# Mutations in a minibinder against sporulation protein YabP

The target was sporulation protein YabP from Eubacteriales.

Target sequence: MDDIKAAKTKPHSINLEGREKLYITGITDVDSFNDTTVIVGTQMGELVIKGEELSISNLDVENGDVMIKGLIHSMVYESKAVNKSEKGFFKSLFK

Starting binder: SEEEERRARARRHGERQLAETREQEETNPRSALALYRLLARNGDEVVLEVLREGFPNDPPEWREALRAAEQ

Predicted complex (target, then binder):
Amino acid sequence: MDDIKAAKTKPHSINLEGREKLYITGITDVDSFNDTTVIVGTQMGELVIKGEELSISNLDVENGDVMIKGLIHSMVYESKAVNKSEKGFFKSLFK
Amino acid sequence: SEEEERRARARRHGERQLAETREQEETNPRSALALYRLLARNGDEVVLEVLREGFPNDPPEWREALRAAEQ
Repeated sequence: MDDIKAAKTKPHSINLEGREKLYITGITDVDSFNDTTVIVGTQMGELVIKGEELSISNLDVENGDVMIKGLIHSMVYESKAVNKSEKGFFKSLFK
Repeated sequence: SEEEERRARARRHGERQLAETREQEETNPRSALALYRLLARNGDEVVLEVLREGFPNDPPEWREALRAAEQ
């Protein structure tokens, strides 16, 4: 019925051109952003991007798209869960 | 000092992001507005200072968005 709208499931993808333009689809939010770090919420988990002179060039919240410019060093997916079994014990070990 | 260097980098970053966003005002105003809102929501004080200084003739709607974010 509204599966395109309700899902808003443009597939998550990343496309890195020349280590200086990073196109990301399937985002849910931009959680944090500065010149060396951009943290993006995606359908597949939180994506942490590290680099130099990072800026956000295009942001389309309706389609869940963003383009990041700058010299890209790394892209690492992290989840909210600390470990596969993150109950209180593992939380105390990490924090 | 390390604080002065950190603030200088943050200011240069804010100026770069502002310039990028202003380039889009005419060609992709939806993206520009979304970026201004993101910066107002997630920017630190130095970035917000740069954004205010960069809008001496800014449109009223962008100034309202920044003011609301500063709250």

All structures and binding effects described here were predicted by a model, not measured.

## S31Q and L38G

In the binder's second helix, S31 hydrogen-bonded to the backbone of target L59, and L38 rested against target V30. Computed binding went down, and the model could not place the mutant reliably. Glycine removes a hydrophobic side chain and weakens helices, which may have contributed.

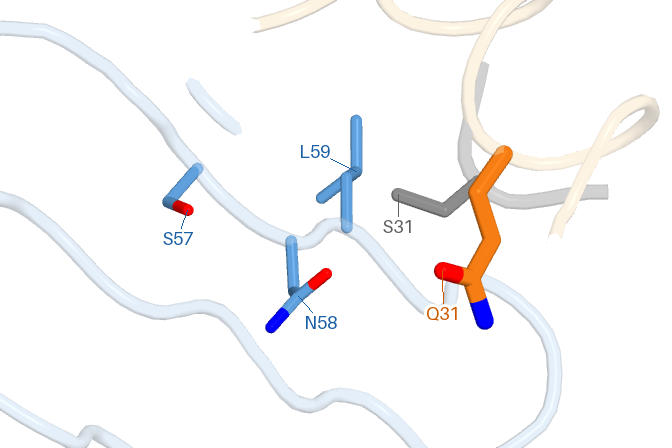
S31Q overlaid on the earlier pose near target S57, N58 and L59, with the old side chain gray, the new one orange and target residues blue. In every panel, a dashed line is a polar contact in that particular model; a bond that most other predictions lack is treated as absent in the text.

## S31Y and L35Y

Binder S31 bonded to the target backbone, while L35, a turn along, lay against target I56 and L59. The pair was predicted to be very harmful. No dependable pose emerged, perhaps because two aromatic rings crowded this surface.

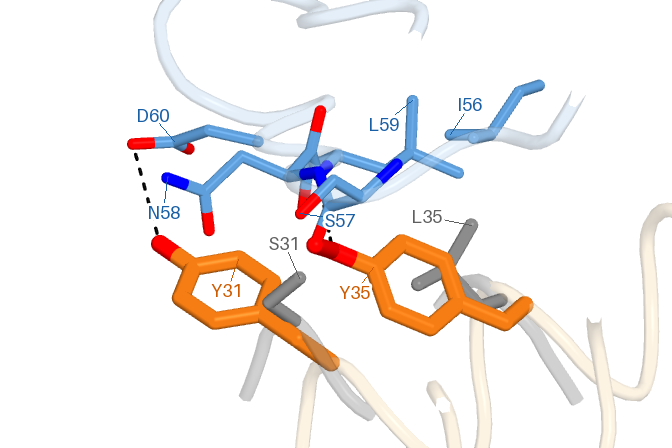
S31Y and L35Y beside target residues I56 through D60.

## R16V and L35N

R16, in the first helix, formed a salt bridge with target E53, and L35 covered target I56 and L59. This mutant was less likely to bind, by the model. V16 only grazed target S55, and N35 hardly reached the hydrophobic pair, so both shorter side chains apparently gave up useful contact.

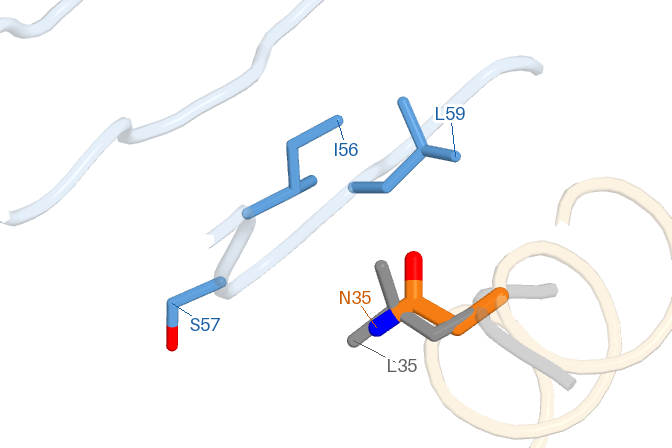
L35N with target I56, S57 and L59.

## R9K and L39Y

R9 in the first helix brushed target D35, and L39 in the second met target F33. Computed binding fell. Y39 still touched F33, but K9 had no lasting contact, and binder R30 lost its salt bridge to target E62. The contacts did not single out either mutation.

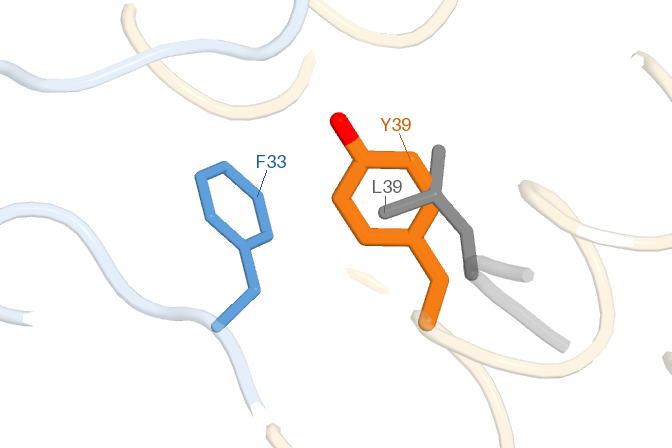
L39Y next to target F33.

## H13F and G43A

H13, in the first helix, lay across target F33, N34 and D35, whereas loop residue G43 had no regular target contact. Computed binding went up, and this mutant became the working design.

F13 touched the same three residues, and A43 stayed off the interface. Binder R16 traded its salt bridge for close contact with target E53 and S55. A less polar ring plausibly suited target F33 better, although alanine could also have helped by stiffening the loop.

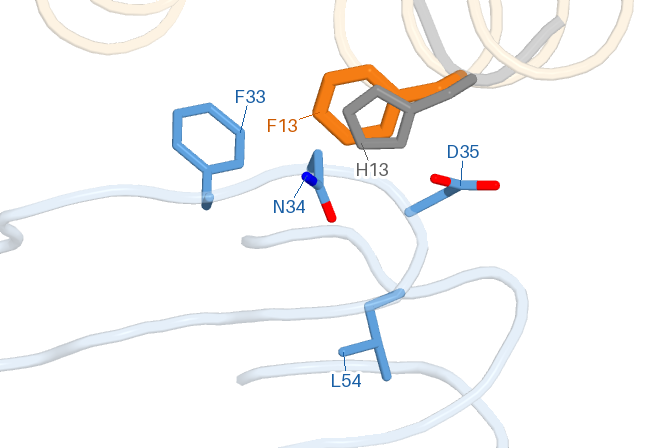
H13F among target F33, N34, D35 and L54.

## Q17M and L38F

Q17, in the first helix, touched target F33, S55 and I56 and hydrogen-bonded to the I56 backbone. L38 contacted target V30 and F33. The model rated the mutant much less likely to bind. Both replacements kept their neighbors, but the pose shifted, bringing binder F13 against target F94. Methionine could not make the backbone bond, a probable cost.

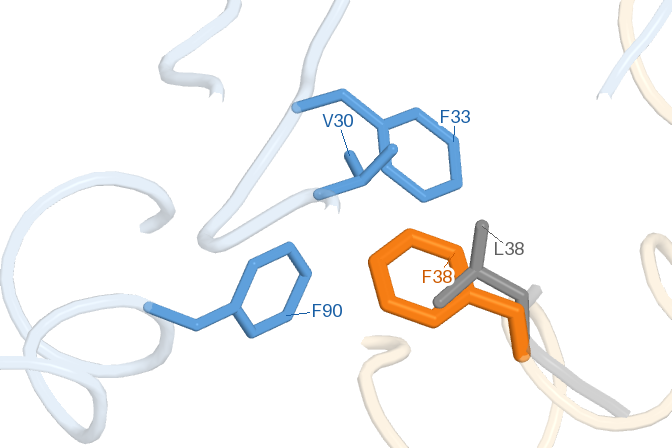
L38F near target V30, F33 and F90, with the old binder overlaid on the new pose.

## F13L and L35R

Binder F13 covered target F33 through D35, and L35 touched target I56, S57 and L59. Computed binding dropped steeply, leaving no trustworthy pose. Losing the ring and putting a charge on a hydrophobic patch were both plausible causes.

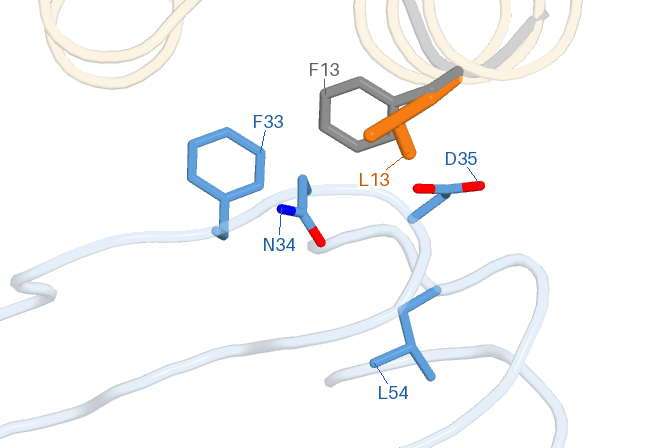
F13L overlaid on the earlier pose by target F33, N34, D35 and L54.

## Q17L and R41H

Q17 bonded to the backbone of target I56. R41, in the second helix, paired with target D29 and bonded to the backbone of target V30. These mutations were predicted to do substantial harm. L17 retained only nonpolar contact with target F33 and I56, and H41 disengaged. Binder R16 regained its salt bridge, apparently too little to offset three lost polar links.

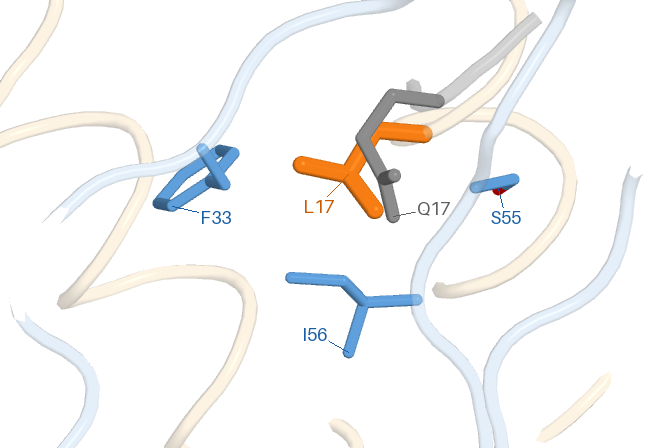
Q17L against target F33, S55 and I56.

## L35K and N42L

L35 sat on target I56, S57 and L59, and N42, late in the second helix, touched target F33. Computed binding declined.

K35 reached target F33 and hydrogen-bonded to S55 and the I56 backbone, while L42 met target V30, D31 and S32. Despite further new hydrogen bonds nearby, binder Q17 lost its hold on target I56. The new bonds seemed a poor exchange for the original arrangement.

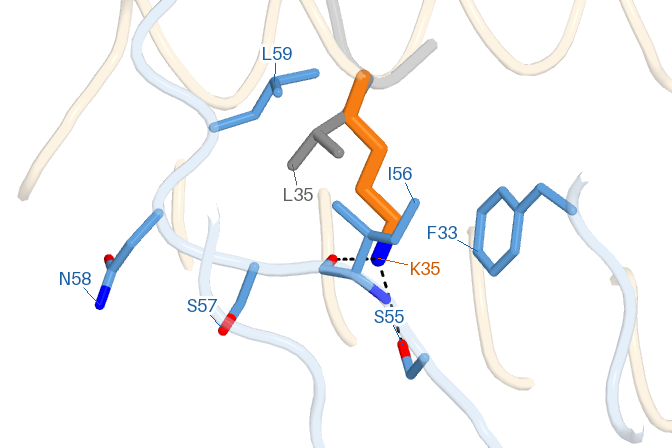
L35K with target F33 and S55 through L59.

## F13N and A34L

F13 spanned target F33 through D35, and A34, in the second helix, touched target L59. The mutant was far less likely to bind, by the model. N13 reached only target D35, L34 found no additional partner, and binder R16 and Q17 each lost contact. Removing the ring may have loosened the first helix's fit.

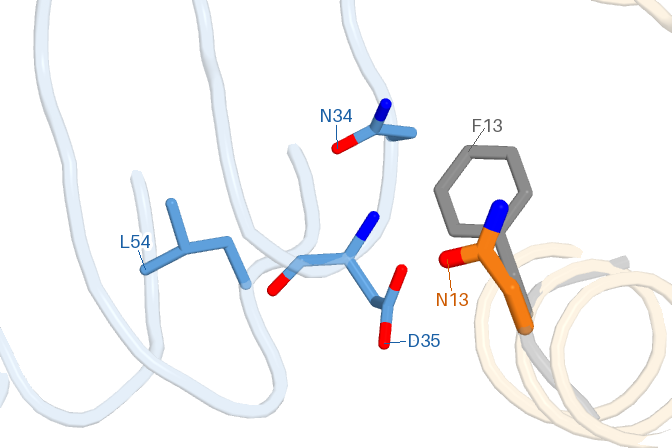
F13N near target N34, D35 and L54, with the old binder overlaid on the new pose.

## A34Q and D44S

A34 met target L59, while loop residue D44 had no consistent target partner. The pair was predicted to be harmful. S44 remained uninvolved, and Q34 added contact with target D60 and a hydrogen bond to the target V61 backbone. Binder R16 left target S55, but the mostly richer contacts did not explain the decline.

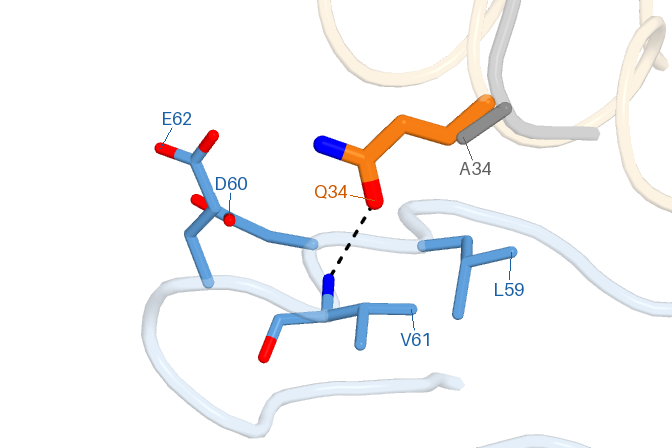
A34Q beside target L59, D60, V61 and E62.

## A34Q and L51F

The same mutation at A34, beside target L59, was paired with one at L51, a third-helix residue without steady target contact. Computed binding again went down. Q34 bonded to the target V61 backbone, and F51 stayed away. Binder R16, Q17 and E20 lost links to target S55, F33 and K69, respectively. Two declines with different partners suggested that glutamine fitted poorly here.

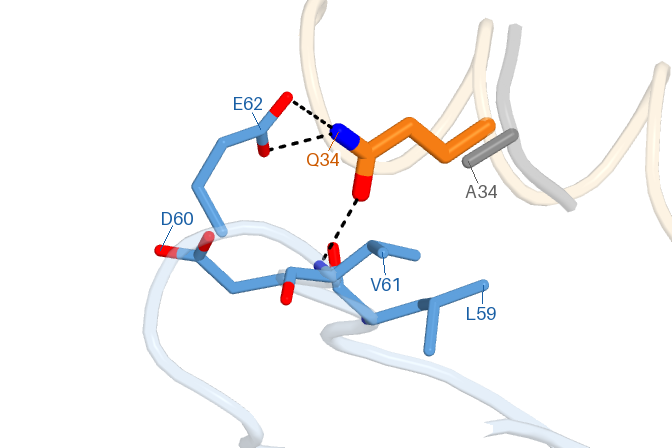
A34Q, from the mutant with L51F, near target L59 through E62.

## E20D and N42P

E20, in the first helix, formed a salt bridge with target K69, and N42 touched target F33. Computed binding fell sharply. D20 kept the bridge and added a hydrogen bond to target S55, but P42 lost contact. Proline may have distorted the end of the second helix, though the shorter acid could have shared the blame.

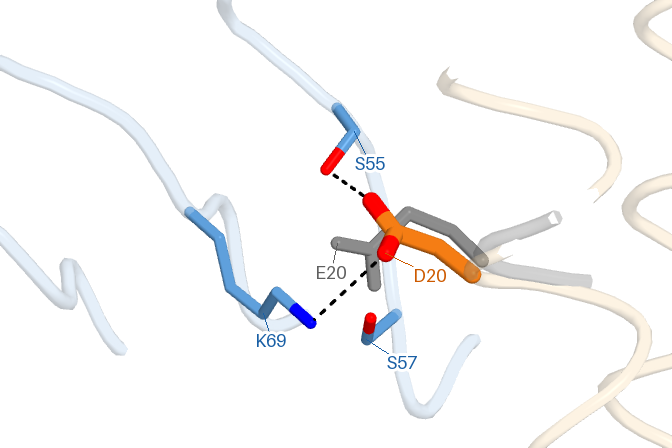
E20D with target S55, S57 and K69, the old binder overlaid on the new pose.

## Q17I and E20Y

Binder Q17 and E20 held the target's I56 backbone and K69, respectively. Replacing both was predicted to be severely harmful. The model found no convincing placement, plausibly because the first helix had lost two polar anchors at once.

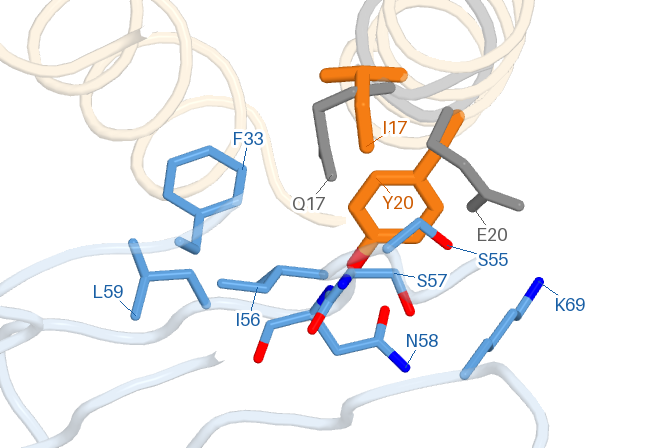
Q17I and E20Y overlaid on the earlier pose near target F33, S55 through L59 and K69.

## R16K and R30A

R16 touched target E53 and S55 and bonded to the target L54 backbone. R30, in the second helix, paired with target E62. The mutations were predicted to be roughly harmless, and the working design was kept. K16 bonded to the backbone of target E53, while A30 lost contact, suggesting that the E62 salt bridge was dispensable.

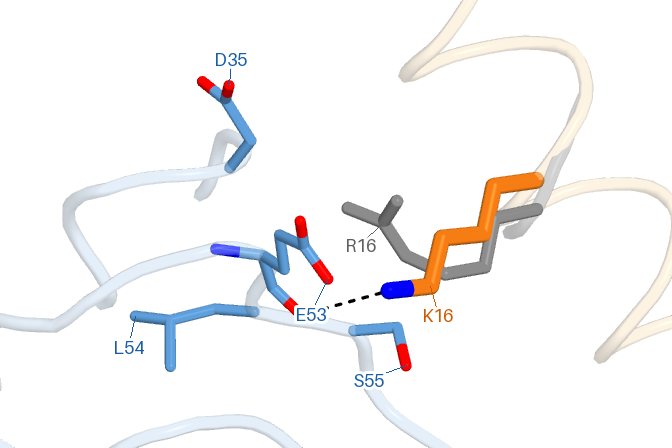
R16K near target D35, E53, L54 and S55.

## E20M and L35K

E20 paired with target K69, and L35 covered target I56, S57 and L59. Computed binding went down a long way. M20 touched target S57 but lost the salt bridge. K35 bonded to the target I56 backbone and touched L59, while binder R16 slipped off target E53 and S55. Each site probably suited its original chemistry better.

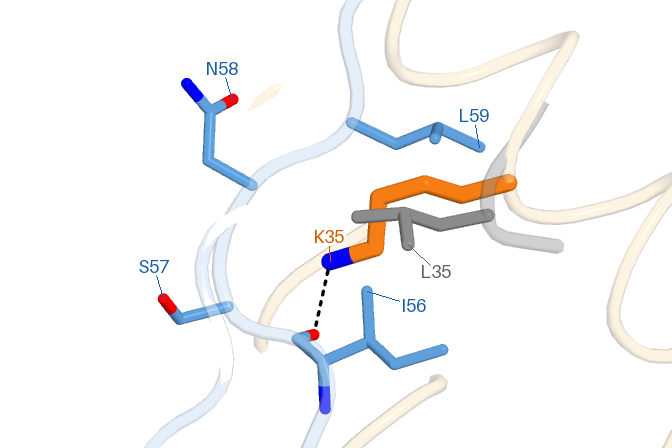
L35K alongside target I56, S57, N58 and L59.

## R9L and S31P

R9 had only a glancing contact with target D35, and S31 bonded to the target L59 backbone. By the model, this mutant was much less likely to bind. Its placement was uncertain. Proline cannot donate that hydrogen bond and may have disturbed the second helix.

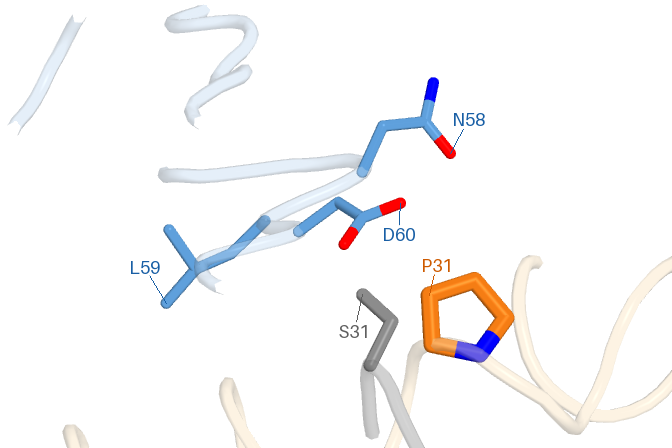
S31P by target N58, L59 and D60.

## F13Q and Q24S

F13 lay over target F33 through D35. Q24, in the first helix, hydrogen-bonded to both the side chain and backbone of target N58. The predicted harm was large. Q13 touched target D35 and bonded to the L54 backbone but abandoned F33, while S24 scarcely reached target S57 and N58. Both sites appeared to have lost needed surface contact.

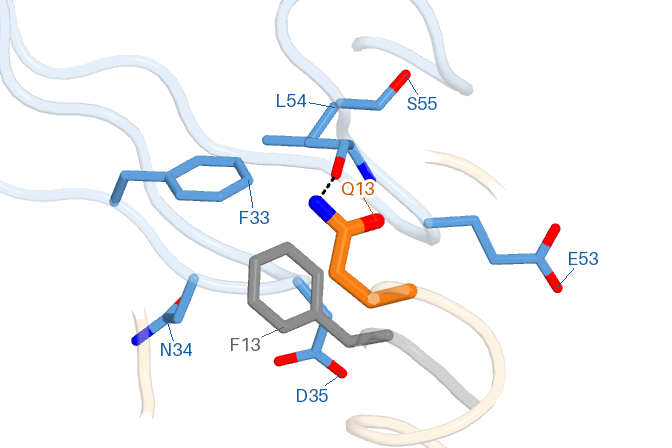
F13Q among target F33 through D35 and E53 through S55.

## Q24L and S31N

Q24 hydrogen-bonded to target N58, and S31 to the backbone of target L59. Computed binding rose greatly, and this mutant became the working design.

L24 leaned against target N58, while N31 took over hydrogen bonding to it and touched target L59 and D60. Leucine may have preserved the coverage that serine lacked, with asparagine supplying a polar group of suitable reach. Neither mutation was tested alone.

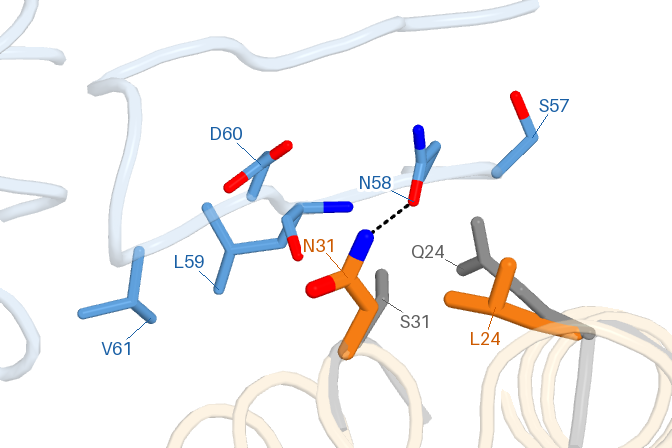
Q24L and S31N near target S57 through V61, with the old binder overlaid on the new pose.

## What the predictions favor against YabP

The best design carried H13F, Q24L, S31N and G43A. Its modelled interface was confident, and its computed binding was far above that of the start.

Final binder: SEEEERRARARRFGERQLAETRELEETNPRNALALYRLLARNADEVVLEVLREGFPNDPPEWREALRAAEQ

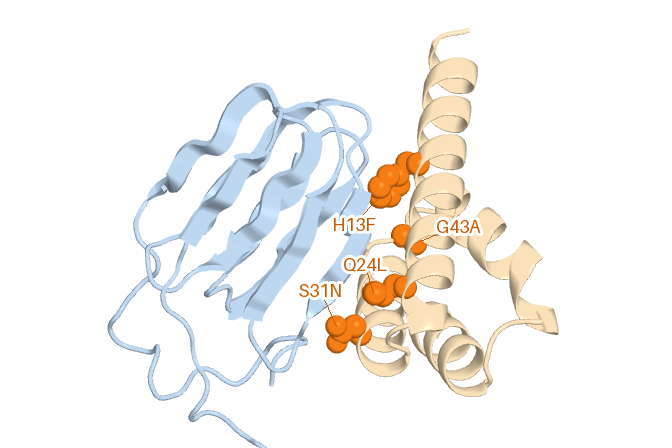
The final complex, with the target pale blue, the binder pale orange and side chains that differ from the start as orange spheres.

Because mutations came in pairs, preferences at single positions remained inferences. The predictions favored two helices covering the target's hydrophobic strand residues: an aromatic ring at binder position 13 over target F33, leucine at 35 against target I56 and L59, and leucines at 38 and 39 on the target's V30 and F33 patch.

Around that core, they favored glutamine at binder position 17 for the target I56 backbone, glutamate at 20 for target K69, and L24 together with N31 around target N58. A small alanine suited position 34. Lysine at 16 and alanine at 30 were tolerated together.

The predictions argued against polar, charged or aromatic replacements for binder L35, losing the ring at 13, nonpolar residues at 17, and proline or glycine in the second helix. Extra hydrogen bonds did not reliably raise computed binding, particularly when existing contacts were lost along the way.